The target was the cell division protein BolA from Francisellaceae, possibly a single domain of it.

Target sequence: MDSTTVADQIKTQILSKVEPQAIIEVIDETHKHVKHKSYTQGKYYFVLNINSQKLSTITKIQSHKQIFKAVEDLMPYIHALSIKIKPE

The site ran along the N-terminal helix, around the following loop and onto a strand. The binder was a 121-residue nanobody, numbered here sequentially along its chain.

Starting nanobody: QVQLVESGGGSVQAGGSLRLSCAASGVTFRLVNMGWFRQAPGKQREFVAAIVVIDGNTYYADSVKGRFTITRDNAKNTMYLQMDSLKPEDTAVYYCNANVIYSATEQKKYWGQGTQVTVSS

Folding the sequences together gives this model.
């Protein structure tokens, strides 16, 4: 599965399972990490920029748990997921 | 161009019911999450309900759970809010919104103009 398809599915899973009112940007930054010793072709590095009042009012541990649960089936394609949450 | 038009507001006595409609144009429901917010005079706009169009998952504010039901009709591009057991505290302008997904990096929120709901004792 290519990175564009994985990024689209990450976004739709979070909007479906976690917070339908969020504004989410999923950025593929894999090209910045191709020389990393743990780099694996077919696994991508993503940055999630999330604007959500709901998610910004809970702890990072709680928000990360919800997000990783929502995208668990996509984890075979995800090397790293950097999550940044801001209020609306 | 995305347009949202609310209808169905009005005045009702406590314990009564109203059904709000939100007709959407310029977007397909398969690519959007829709919802209802409300704003009473002197208060901040607050979340009421949302529906995820692709799978039909629904979300409700605690203050309306069990009384309000959000549904959709994809053929008419219309979302509904059935409001039962209305209370004076439900008095507000109700806004339809659409959270439209264009890509992994592009997403926009759209708002209707609002419809007044007044619940008297």
């Amino acid at each position: 599965m290519d990175s564009t398809t994985v990024a689209d599915q990450i976004k739709t899973q979070i909007l479906s399972k976690v917070e339908p009112q969020a504004i989410i940007e999923v950025i593929d930054e894999t090209h910045k990490h191709v020389k990393h010793k743990s780099y694996t072709q077919g696994k991508y590095y993503f940055v999630l920029n999330i604007n959500s009042q709901k998610l910004s009012t809970i702890t990072k541990i709680q928000s990360h748990k919800q997000i990783f649960k929502a995208v668990e089936d996509l984890m075979p394609y995800i090397h790293a997921l950097s999550i940044k949450i801001k209020p609306e | 161009q995305v347009q949202l038009v609310e209808s169905g507001g009005g005045s009702v006595q406590a314990g009564g019911s109203l059904r709000l409609s939100c007709a959407a144009s310029g977007v397909t429901f398969r690519l959007v999450n829709m919802g209802w917010f409300r704003q009473a005079p002197g208060k901040q706009r607050e979340f009421v309900a949302a529906i995820v169009v692709i799978d039909g998952n629904t979300y409700y504010a605690d203050s309306v759970k069990g009384r309000f039901t959000i549904t959709r009709d994809n053929a008419k591009n219309t979302m509904y809010l059935q409001m039962d057991s209305l209370k004076p505290e439900d008095t507000a302008v109700y806004y339809c919104n659409a959270n439209v997904i264009y890509s992994a990096t592009e997403q926009k929120k759209y708002w209707g103009q609002g419809t007044q709901v007044t619940v008297s004792s």

All structures and binding changes described here were predicted by a computational model, not observed in experiments.

The first variant was N97R. In CDR3, N97 hydrogen-bonded to Q21 of the target loop. Next to the starting design, the variant was predicted to bind worse. Arginine kept that bond, added packing and a backbone bond at Q21, and formed a salt bridge with target E88, so the contacts did not explain the loss.

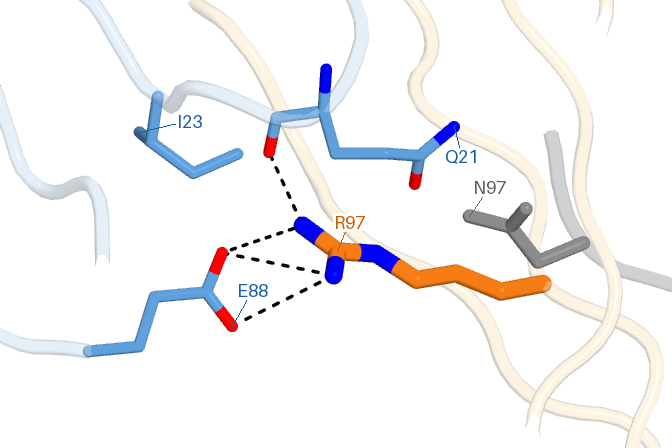
N97R beside target Q21, I23 and E88, with the old side chain gray, the new one orange and target residues blue. These views use one predicted model apiece and draw its polar contacts as dashes; only those that persist from model to model count as bonds in the text.

V52S replaced a CDR2 valine that packed against target S16. This variant was expected to lose affinity. Serine found no lasting partner, and although binder I54 settled against target T12, CDR3 lost contacts with A7 and E88. The valine's nonpolar bulk probably helped seat the binder on the helix.

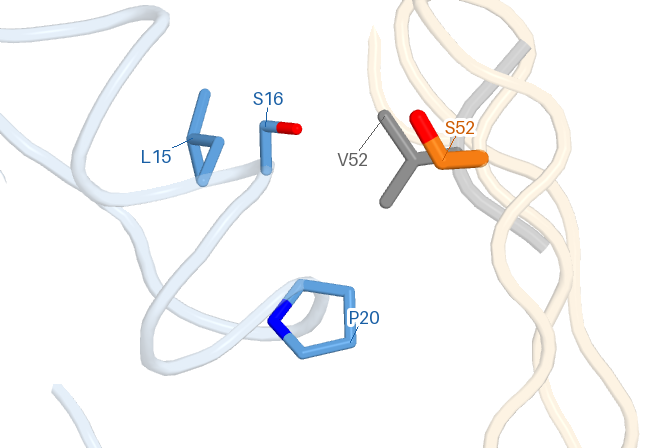
V52S near target L15, S16 and P20.

N99E+S103G changed two CDR3 residues. N99 hydrogen-bonded to the backbone of target P20 and A22, and the S103 backbone to target K11. Predicted binding deteriorated sharply, and the model could not place the binder reliably. Glutamate cannot donate hydrogen bonds as asparagine does, and glycine may have loosened the loop, but neither swap was tested alone.

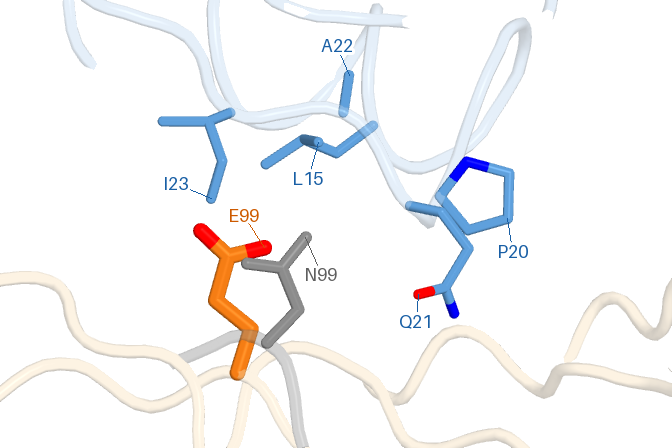
N99E, laid onto the earlier design's pose, with target L15 and P20 to I23.

In N33Q+Y59D, both original residues leaned on target P20. N33 in CDR1 also hydrogen-bonded to the backbone of L15 and P20, and Y59 in CDR2 to that of S16 and K17. By the model's account, the pair likely diminished binding a great deal. Q33 still touched P20 but bonded to Q21 instead, while D59 merely grazed target K54. A new bond from binder R30 to target T12 apparently could not offset losing the backbone bonds and the aromatic ring.

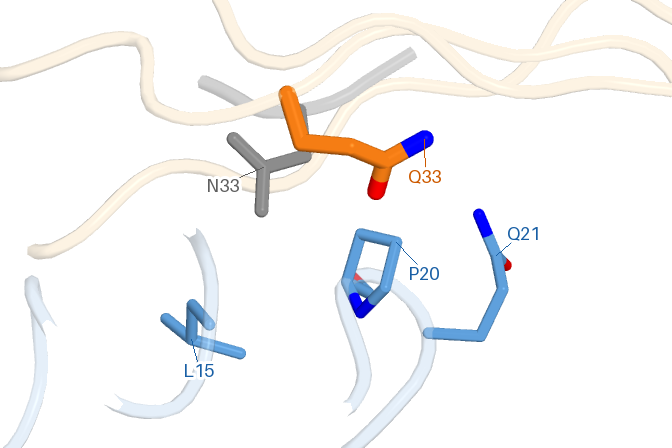
N33Q beside target L15, P20 and Q21.

G35A added a methyl group where CDR1 only brushed target Q21. The computed verdict was steady binding. Alanine made the same marginal contact, suggesting room for a methyl but little reward. The starting design remained the current lead.

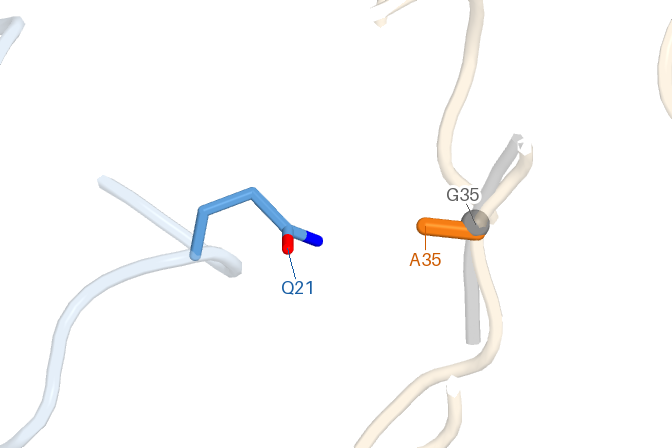
G35A near target Q21.

N33S shortened the asparagine that touched P20 and bonded to the target's L15 and P20 backbone. Built into the starting design, it tightened predicted binding and became the current lead. Serine kept only the bond to P20. A smaller side chain may have fitted more comfortably against the loop, despite touching less of it.

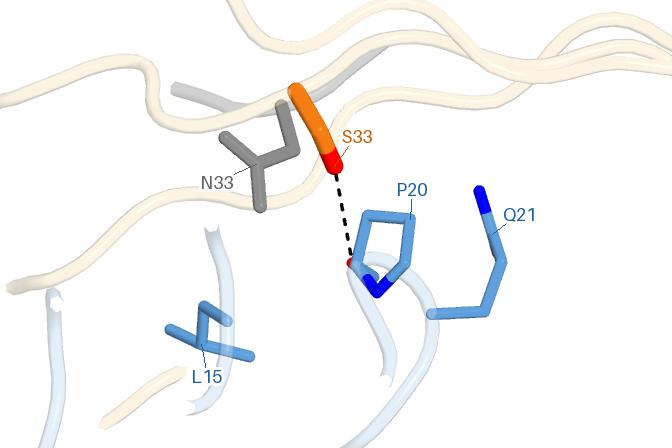
N33S beside target L15, P20 and Q21.

Y59W+A104V enlarged two residues. Y59 lay on target P20 and bonded to the S16 and K17 backbone, while A104 in CDR3 touched target A7 and used its backbone to bond with K11 and V26. Compared with the current lead, the variant bound better in the model, and both swaps were carried forward. W59 traded its hydrogen bonds for packing across K17, V18 and P20. V104 kept its backbone bonds and extended its packing to D8. Greater nonpolar coverage plausibly helped, though the credit could not be divided.

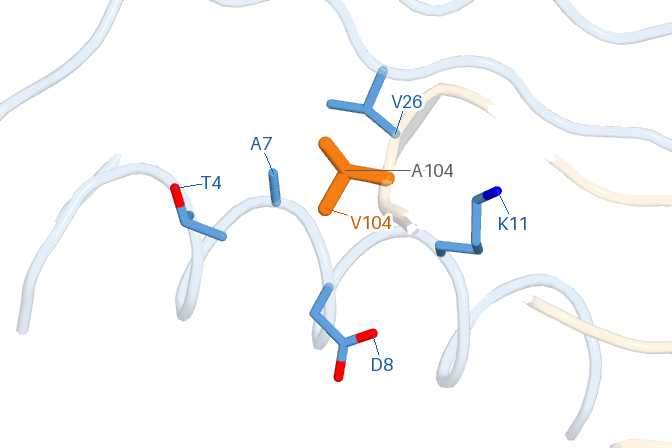
A104V among target T4, A7, D8, K11 and V26.

I101L+V104M altered two CDR3 residues facing the helix. I101 rested on target K11, and V104 on A7 and D8. The variant was predicted to lose much affinity. Leucine still touched K11, methionine reached target T4, and binder K109 gained contact with Q21. However, the backbone pairing with V26 disappeared, as did the bond from binder Q107 to K11. Either swap might have pulled CDR3 away from the strand edge.

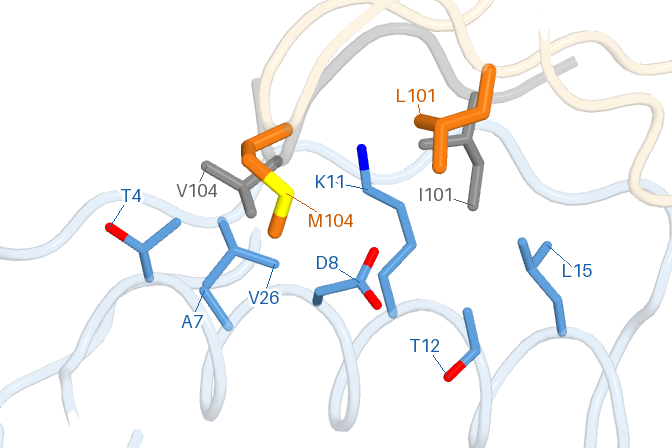
V104M and I101L with target T4, A7, D8, K11, T12, L15 and V26.

F29S+V32S put two serines into CDR1. F29 had no consistent target contact, and V32 packed against target L15. Computed binding improved, making this the current lead. S29 still had no partner and S32 hardly reached L15, so the contacts offered no explanation.

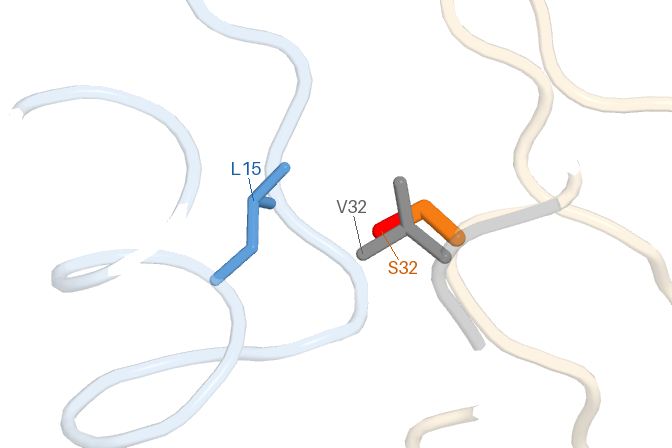
V32S near target L15.

V52D+T105V changed the CDR2 valine on target S16 and the CDR3 threonine on target E25. The model indicated that binding likely fell steeply, and it gave no dependable arrangement for the complex. Aspartate put a charge where serine had already fared poorly, consistent with a nonpolar preference at 52. Losing the hydroxyl beside E25 could also have contributed.

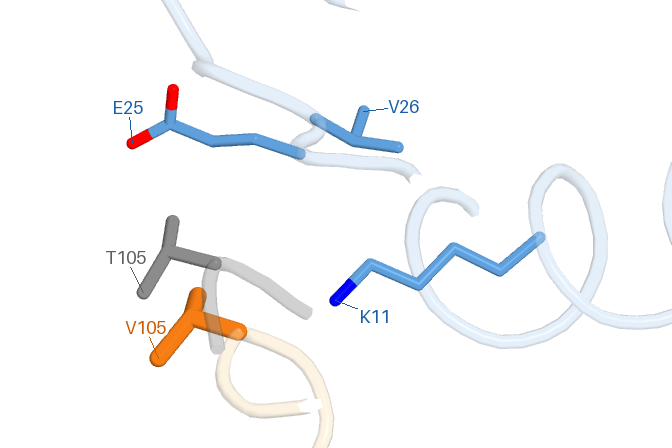
T105V with target K11, E25 and V26.

I101Q+E106T came next, both in CDR3. I101 packed against target K11 and L15, whereas E106 only skimmed K11. The predicted verdict was much weaker binding. T106 remained peripheral, and Q101 exchanged its packing for a hydrogen bond to target D8. CDR2 gained helix contacts, but binder V104 left A7 and D8, and N99 lost its bond to P20. Removing the isoleucine's nonpolar support was a plausible cause, though it was not isolated.

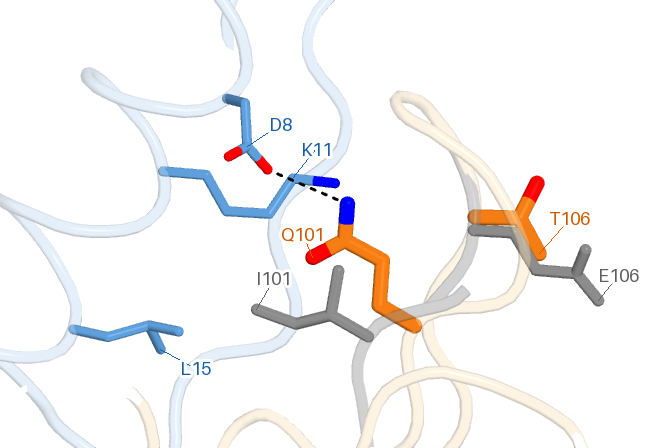
I101Q and E106T with target D8, K11 and L15.

Q107Y replaced a CDR3 glutamine that hydrogen-bonded to target K11 and the A22 and I24 backbone while resting on I23. Introduced into the current lead, it greatly loosened predicted binding and left the binder's placement uncertain. Glutamine's slim amide both donates and accepts hydrogen bonds, and a bulky ring probably could not link helix and strand in the same way.

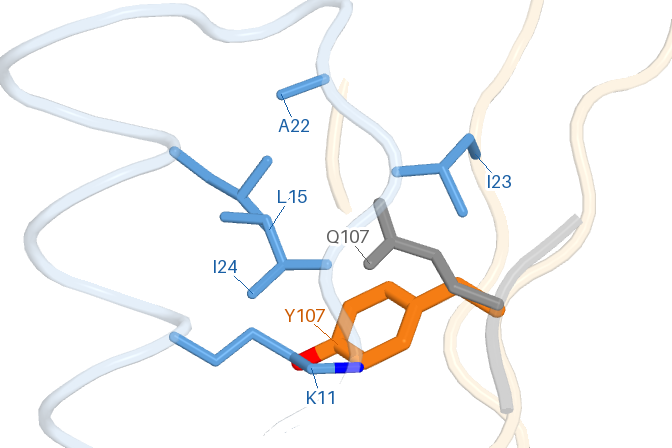
Q107Y, laid onto the earlier design's pose, with target K11, L15 and A22 to I24.

K109Q removed a CDR3 charge. The lysine formed a salt bridge with target E88, packed on I23 and bonded to the Q21 backbone. Against the current lead, the variant was modelled as binding worse. Glutamine kept the latter contacts and added a bond to Q21, but the salt bridge was gone, along with the bonds from binder N99 to A22 and binder Q107 to K11. The charge seemed to help anchor this end of CDR3.

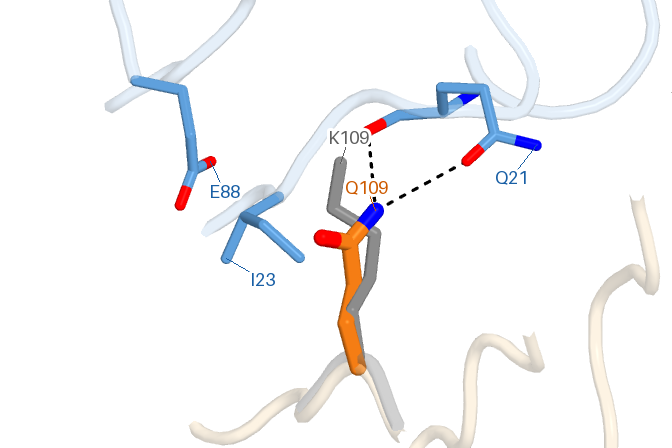
K109Q beside target Q21, I23 and E88.

I54L reshaped a CDR2 side chain lying against target T12. The variant was expected to keep about the same affinity, and the current lead stayed. Leucine scarcely touched T12, suggesting that this contact contributed little.

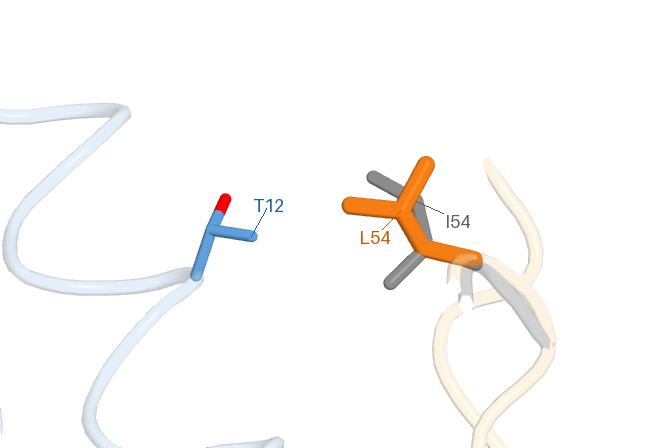
I54L near target T12.

A50K+S103T enlarged the CDR2 alanine packed against target P20 and the CDR3 serine whose backbone bonded to target K11. Predicted binding dropped severely, with no trustworthy docking geometry. A long, charged lysine probably crowded the proline, although branching at 103 may also have disturbed CDR3.

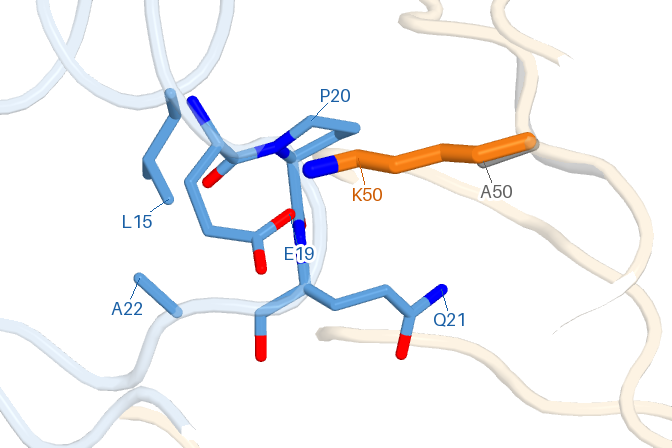
A50K, laid onto the earlier design's pose, with target L15 and E19 to A22.

D55G+V104R replaced the CDR2 aspartate hydrogen-bonded to target S16 and the CDR3 valine on target A7 and D8. According to the model, the pair likely weakened binding. Glycine made no stable contact, and nearby binder residues also let go: N57 of S16, A50 of P20 and W59 of V18. Arginine retained A7 and the backbone bonds, but lost the packing on D8 and formed no salt bridge there. Either change could have been responsible.

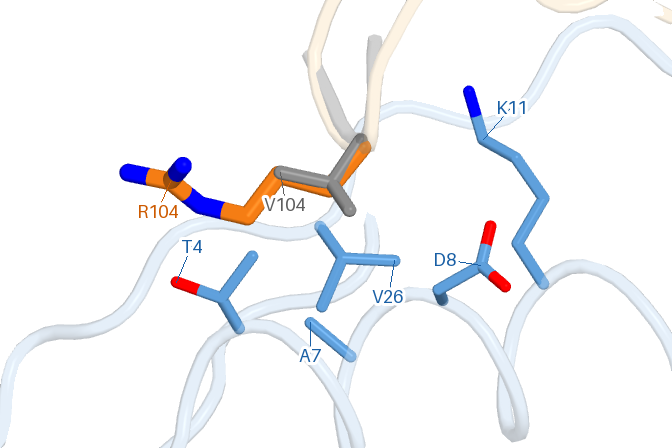
V104R among target T4, A7, D8, K11 and V26.

The best design overall carried F29S+V32S+N33S+Y59W+A104V. It was predicted to bind far better than the start, with a confidently modelled interface.

Final nanobody: QVQLVESGGGSVQAGGSLRLSCAASGVTSRLSSMGWFRQAPGKQREFVAAIVVIDGNTWYADSVKGRFTITRDNAKNTMYLQMDSLKPEDTAVYYCNANVIYSVTEQKKYWGQGTQVTVSS

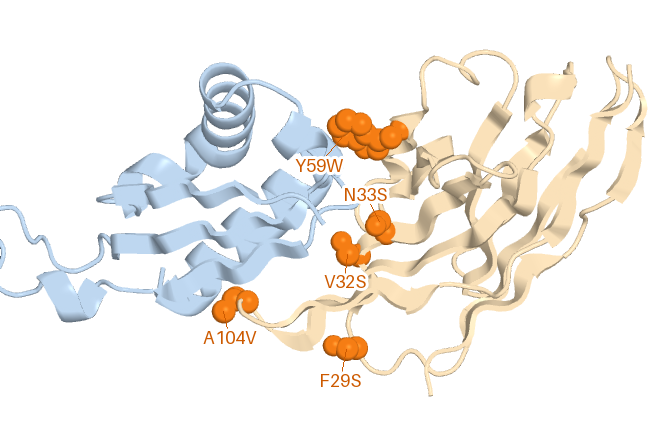
The final complex, with the target pale blue, the binder pale orange and side chains that differ from the start as orange spheres.

Taken together, the predictions favored a CDR3 that spanned the target's helix and strand. That meant glutamine at 107 linking K11 to the A22 and I24 backbone, and lysine at 109 reaching E88. With less certainty, because they changed only in pairs, it meant asparagine at 99 for the loop backbone, isoleucine at 101 over K11 and L15, serine at 103, and a compact nonpolar residue at 104 whose backbone paired with V26.

Around target P20, the favored binder had serine at 33, alanine at 50 and a broad aromatic at 59. Target S16 was met by valine at 52 and hydrogen-bonding residues at 55 and 57, and Q21 by asparagine at 97 and framework F37 and F47. Serines at 29 and 32 were favored together, while 35 and 54 tolerated conservative swaps.

The predictions argued against arginine at 97, polar residues at 52, a ring at 107 and loss of the charge at 109, and more tentatively against long side chains at 50 and 104. Extra contacts alone were a poor guide, especially when they came at the expense of hydrogen bonds between CDR3 and the target backbone.